The binder covers a long helical face of a DUF465 domain-containing protein from Sphingomonadales, along with a neighboring loop. Acidic and basic side chains line the helix, with leucines and alanines among them, and the loop adds a phenylalanine and a proline.

Target sequence: MSELGHDLHALFPAQREILHALKLESAHYRFLADRHHELAQQISRIEGGLDAASDDRLEDLKKQRLTLLDEVAEMIADRQDV

The starting design, a 63-residue minibinder: SPAEEFRREIAAILHKELRDLAALRRRRGDPGGNLADVIADFHRDFRAVFRGIKPEDALAELQ

The predicted pose of the binder on its target:
């Protein structure tokens, strides 16, 4: 079972085929996907009480995750020619 | 249109994440725990986020 926010294709369900192609073709996309997974996992552990973190650190992690989503959204848009 | 559908998907992701950030601020007792305040700070801090989606546009999509 994938957790909410760990899988980029769960966040962009209408774009699943584009994300699959990017995964096969783009090293940059794979880097972003790996970083997103790491950030989402860190956030999930903190929110689930498995890891300790200040609320300031949790906000910082969430902001970093949003930056990666912005970069992925740019790659999707470029591929859709939108 | 595909472009409108994509923008709505991005707005939905922004809504969820921005509400989470606002809740964190309220939990800490920090000022600026309103969604509008978080959107304004987010836009200021990450000016190129989501291909020119403005704070007012993101807020409108959440209503």
């Amino acid at each position: 079972m994938s957790e909410l926010g760990h899988d980029l294709h769960a966040l962009f369900p209408a774009q699943r085929e584009i994300l699959h192609a990017l995964k096969l073709e783009s090293a940059h996309y794979r880097f972003l996907a790996d970083r997103h997974h790491e950030l989402a996992q860190q956030i999930s552990r903190i929110e689930g009480g498995l890891d300790a973190a200040s609320d300031d650190r949790l906000e910082d992690l969430k902001k970093q995750r949003l930056t990666l989503l912005d970069e992925v959204a740019e790659m999707i848009a470029d591929r859709q020619d939108v | 249109s595909p472009a409108e559908e994509f923008r709505r998907e991005i707005a939905a992701i922004l809504h969820k994440e921005l509400r989470d950030l606002a809740a964190l601020r309220r939990r800490r007792g920090d000022p600026g725990g309103n969604l509008a305040d978080v959107i304004a700070d987010f836009h200021r801090d990450f000016r190129a986020v989501f291909r020119g989606i403005k704070p007012e546009d993101a807020l409108a999509e959440l209503q």

All structures and binding outcomes here are computed, and none has been measured. Each variant is built on the running best and compared with it, and edits always refer to the binder.

The first variant, F46->E, replaces a loop phenylalanine that rests against target K63. It makes for a binder predicted to be about as good as the start, which remains the running best. The glutamate finds no steady partner, so the ring seems to contribute little in this version of the loop.

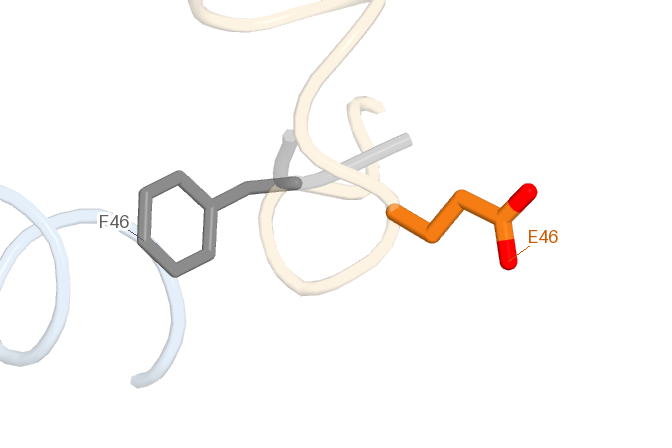
F46->E, with the old binder laid onto the new pose and no target residue near enough to draw; close-ups show old side chains in gray, new ones in orange and target residues in blue. Only one of the repeated predictions is pictured each time, with dashes for its possible hydrogen bonds; some don't hold up in repeat predictions, and the text doesn't count them.

F6->L changes a first-helix residue lying against target F12, Q15, A73, I76 and A77. Given this edit, the binder is expected to bind better, and it carries forward. Leucine keeps all those neighbors except A73, and the backbone of binder P2 gains a hydrogen bond to target Q80. The smaller hydrophobic group may let this end of the helix settle more comfortably.

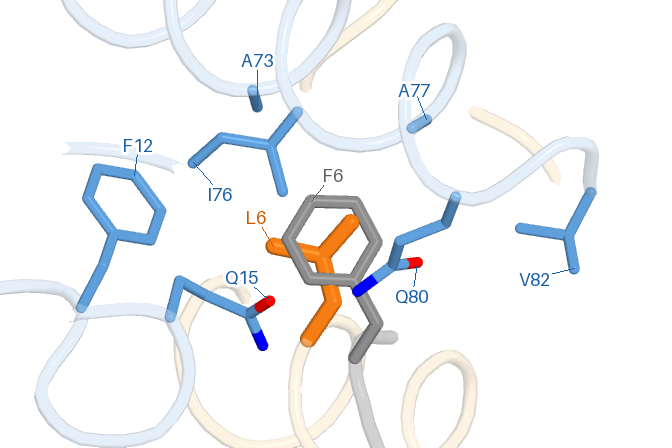
F6->L among target F12, Q15, A73, I76, A77 and Q80.

F46->Y adds a hydroxyl to the loop ring, which now touches target T67. Predicted binding is essentially unchanged, so phenylalanine stays. Tyrosine reaches target L66, T67 and D70, but the broader contact brings no clear benefit.

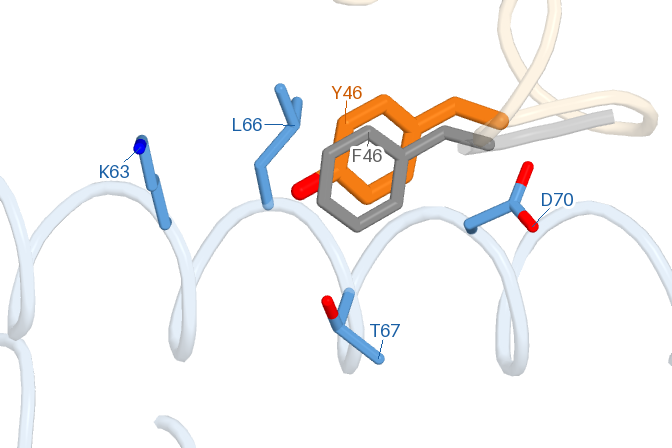
F46->Y beside target K63, L66, T67 and D70.

K16->N removes a first-helix charge that has no steady target contact. It leaves computed affinity about where it was and is not kept. Asparagine finds no partner either, which may explain the tolerance, although binder R27 loses its salt bridge to target D55.

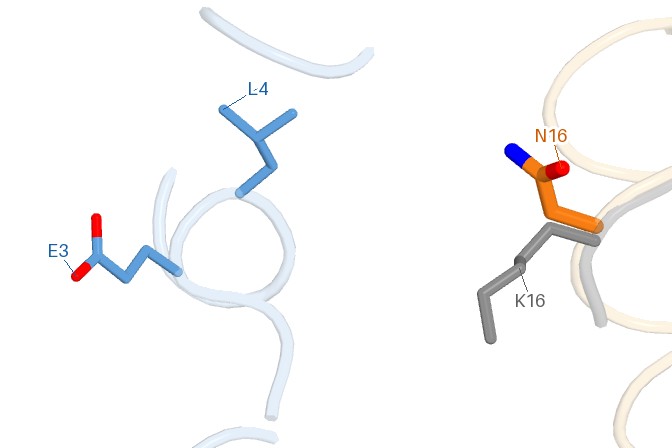
K16->N near target E3 and L4.

E9->V replaces a first-helix glutamate that lies along target F12, P13 and A14 and hydrogen bonds to Q15 and the A14 backbone. The result is a worse binder in the prediction, so glutamate stays. Valine touches only target F12. Short and nonpolar, it cannot replace the hydrogen bonds and probably covers too little of the loop.

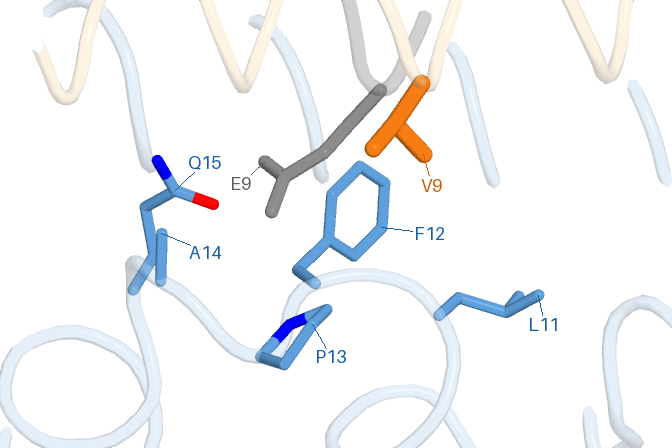
E9->V against target L11, F12, P13, A14 and Q15.

R27->K + V49->L changes a first-helix arginine paired with target D55 and a loop valine that touches target D70 and hydrogen bonds to it through the backbone. With both edits, the binder is expected to bind better, and this becomes the running best. Those interactions survive, and leucine also reaches target L69. The added hydrophobic contact is a plausible benefit, but neither edit is tested alone.

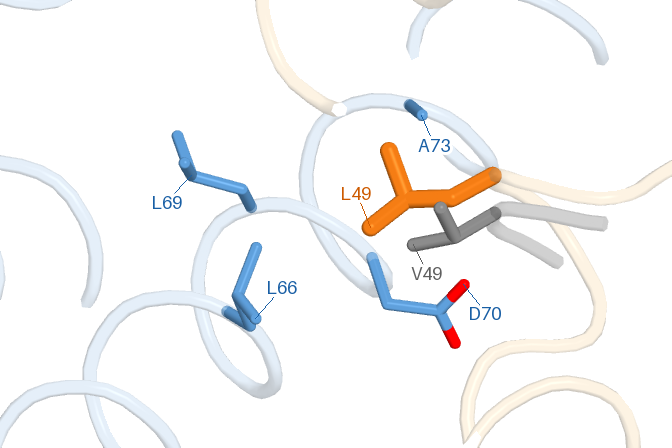
V49->L among target L66, L69, D70 and A73.

R47->P replaces a loop arginine whose backbone hydrogen bonds to target D70. Predicted binding improves, and the edit is kept. Proline only grazes D70, while binder E17 gains a salt bridge to target K62 and binder F42 meets target L66. Because proline restricts backbone motion, it may hold the loop in a useful shape.

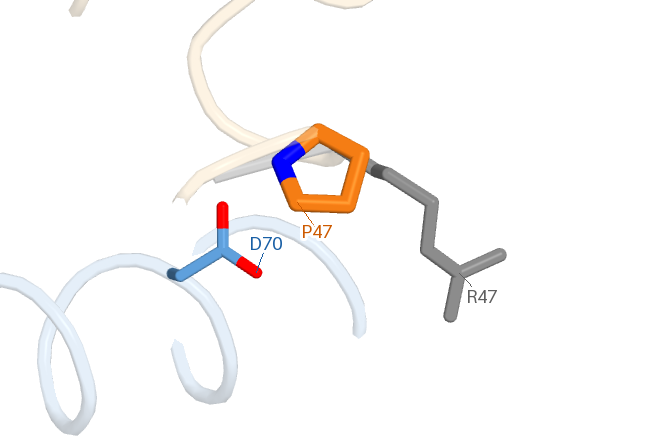
R47->P next to target D70.

F46->Q replaces a ring that by now spans target K63, L66, T67 and D70. It sharply lowers modelled affinity and is dropped. Glutamine merely brushes K63. Losing the ring was harmless in the starting design, so its value probably depends on the surrounding loop seating it against this wider surface.

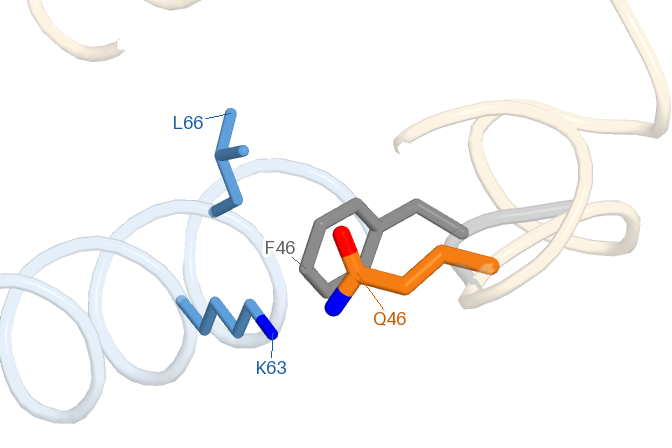
F46->Q near target K63 and L66, with the old binder laid onto the new pose.

A3->Y enlarges a residue near the start of the first helix that touches target V82. It makes for a similar binder in the prediction, and alanine stays. Tyrosine leans on target Q80 and hydrogen bonds to its backbone, perhaps too near the interface's edge to matter.

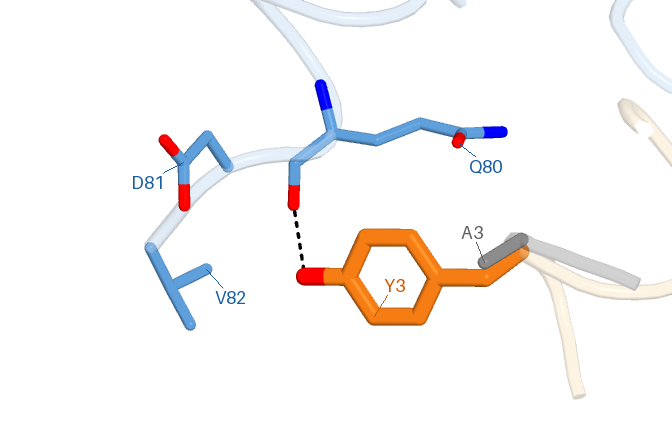
A3->Y beside target Q80, D81 and V82.

L49->E puts a charge in place of the loop leucine lying against target L69 and D70. This binder is expected to bind far worse, so leucine remains. Glutamate hardly reaches D70, and binder F46 loses that contact too. Repulsion between the two acids, together with the lost hydrophobic contact, probably unseats the loop.

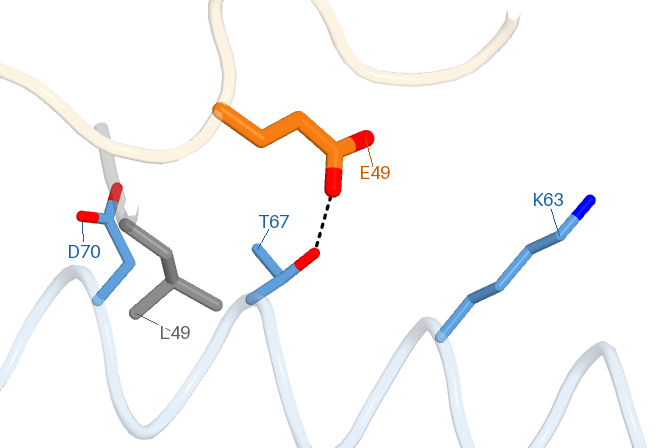
L49->E near target K63, T67 and D70, with the old binder laid onto the new pose.

E9->K reverses the charge of the residue hydrogen bonded to target A14 and Q15. Predicted binding is about level with the running best, which keeps its glutamate. Lysine still lies along target F12 and P13 and forms a salt bridge with target E3. Unlike valine, it may make up for the lost hydrogen bonds with a new polar partner.

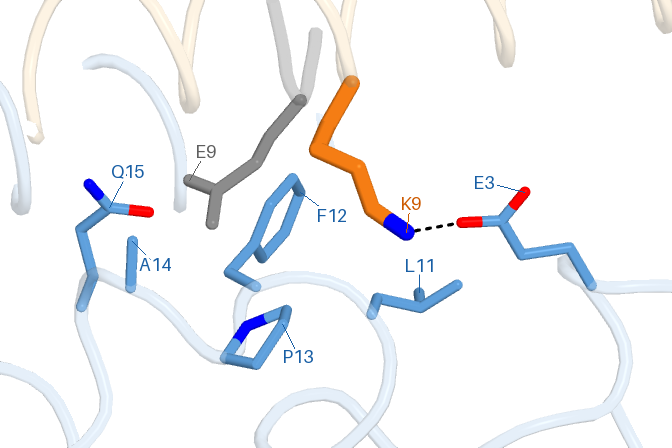
E9->K with target E3 and L11 through Q15.

L18->I alters a first-helix residue with no steady target contact. It greatly increases computed affinity and carries forward. Isoleucine has no steady contact either, and binder L21 loses touch with target K62. The contacts do not explain this gain.

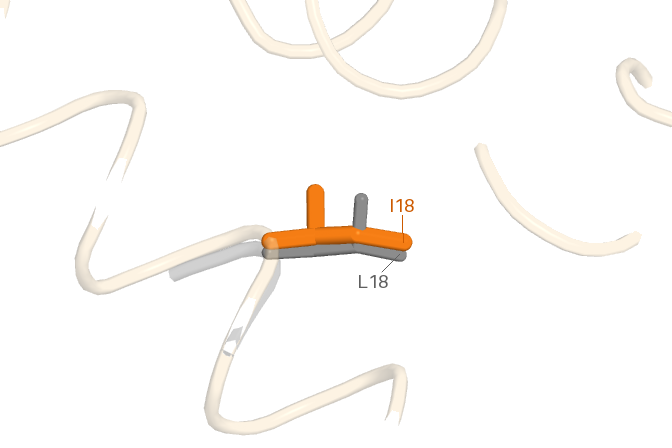
L18->I, with no target residue near enough to draw.

D20->E + L21->V + K27->R + G32->T spans the first helix and the following loop. Binder D20 pairs with target K62 close to the like-charged E47, binder L21 touches target E59, binder K27 pairs with target D55, and the glycine has no steady partner. Together the edits make for a better predicted binder, and all are kept. The new residues have much the same partners, while binder F46 gains contact with target K63. No single edit can take the credit.

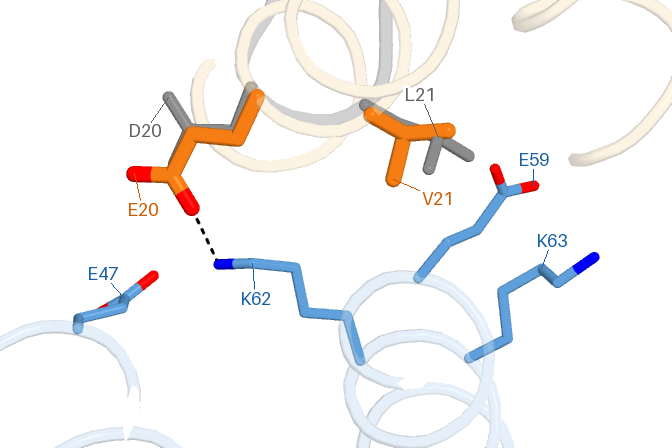
D20->E + L21->V among target E47, E59, K62 and K63.

E20->S removes the acid that sits near target E47 and pairs with target K62. With it, the binder is expected to bind no differently, and glutamate stays. Serine hydrogen bonds to K62, and relief from the repulsion with E47 may offset the lost salt bridge.

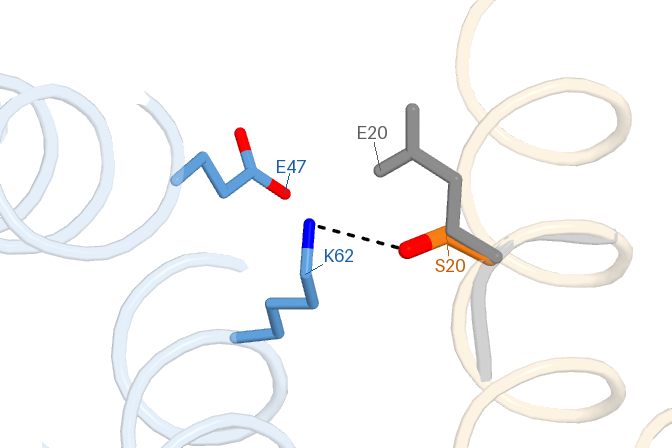
E20->S with target E47 and K62.

P2->S + V21->I + F46->H + L49->V changes both helix and loop. The proline's backbone bonds to target Q80, the valine touches target E59, and the two loop residues cover target K63, L66, T67, L69 and D70. Predicted binding is greatly weakened, and none of the edits is kept. Serine adds a hydrogen bond to Q80 and isoleucine also reaches target K62 and K63, but histidine only skims the surface and the new valine misses L69. A loosened loop would fit the earlier variants, though the effects cannot be separated.

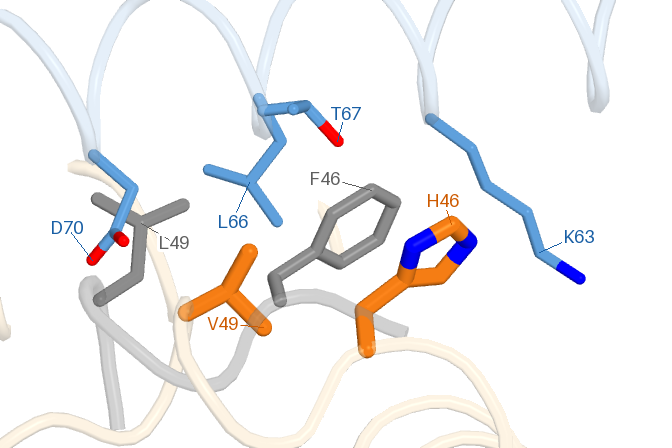
F46->H + L49->V near target K63, L66, T67 and D70, with the old binder laid onto the new pose.

E9->F + L24->M replaces the glutamate bonded to the target's loop and a first-helix leucine nestled among target D55, L58, E59 and K62. The pair sharply decreases modelled affinity and is dropped. Methionine keeps the same neighbors, while phenylalanine touches target L11, F12 and P13 without hydrogen bonding. As with valine, losing the polar group at binder position 9 is a likely cause, although methionine may contribute.

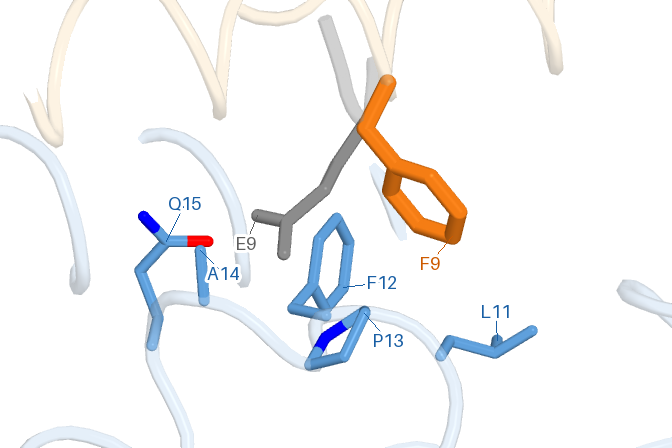
E9->F against target L11, F12, P13, A14 and Q15.

The overall best design carries F6->L + L18->I + D20->E + L21->V + G32->T + R47->P + V49->L, with position 27 back at its original arginine. It is predicted to bind far better than the start, and its interface is modelled with confidence.

Final sequence: SPAEELRREIAAILHKEIREVAALRRRRGDPTGNLADVIADFHRDFPALFRGIKPEDALAELQ

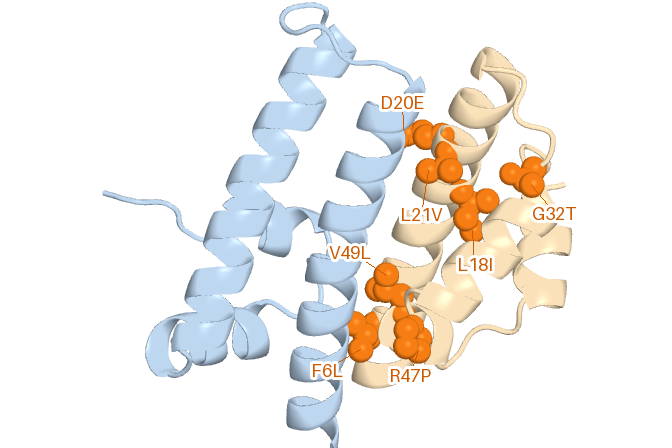
The final complex, with the target in pale blue, the binder in pale orange and side chains that differ from the start as orange spheres.

The predictions favor a binder that combines hydrophobic anchors with matched charges. Around target F12, that means leucine rather than phenylalanine at binder position 6, supported by I13, and a long polar side chain such as glutamate or lysine at position 9. Along the target helix, binder E17 and E20 meet target R65 and K62, though serine also serves at position 20. Binder L24 rests on target L58, and binder R25, R27 and R28 face the acidic patch of target D55, D56 and E59.

In the binder's loop, the predictions favor an aromatic ring like phenylalanine at 46, proline at 47 and leucine at 49, covering the target from K63 to D70. They also favor isoleucine at binder position 18, for reasons the contacts leave open. The choices to avoid are a nonpolar residue at 9, an acid at 49 beside target D70, and a polar replacement such as glutamine at 46 once that ring is broadly seated on the target.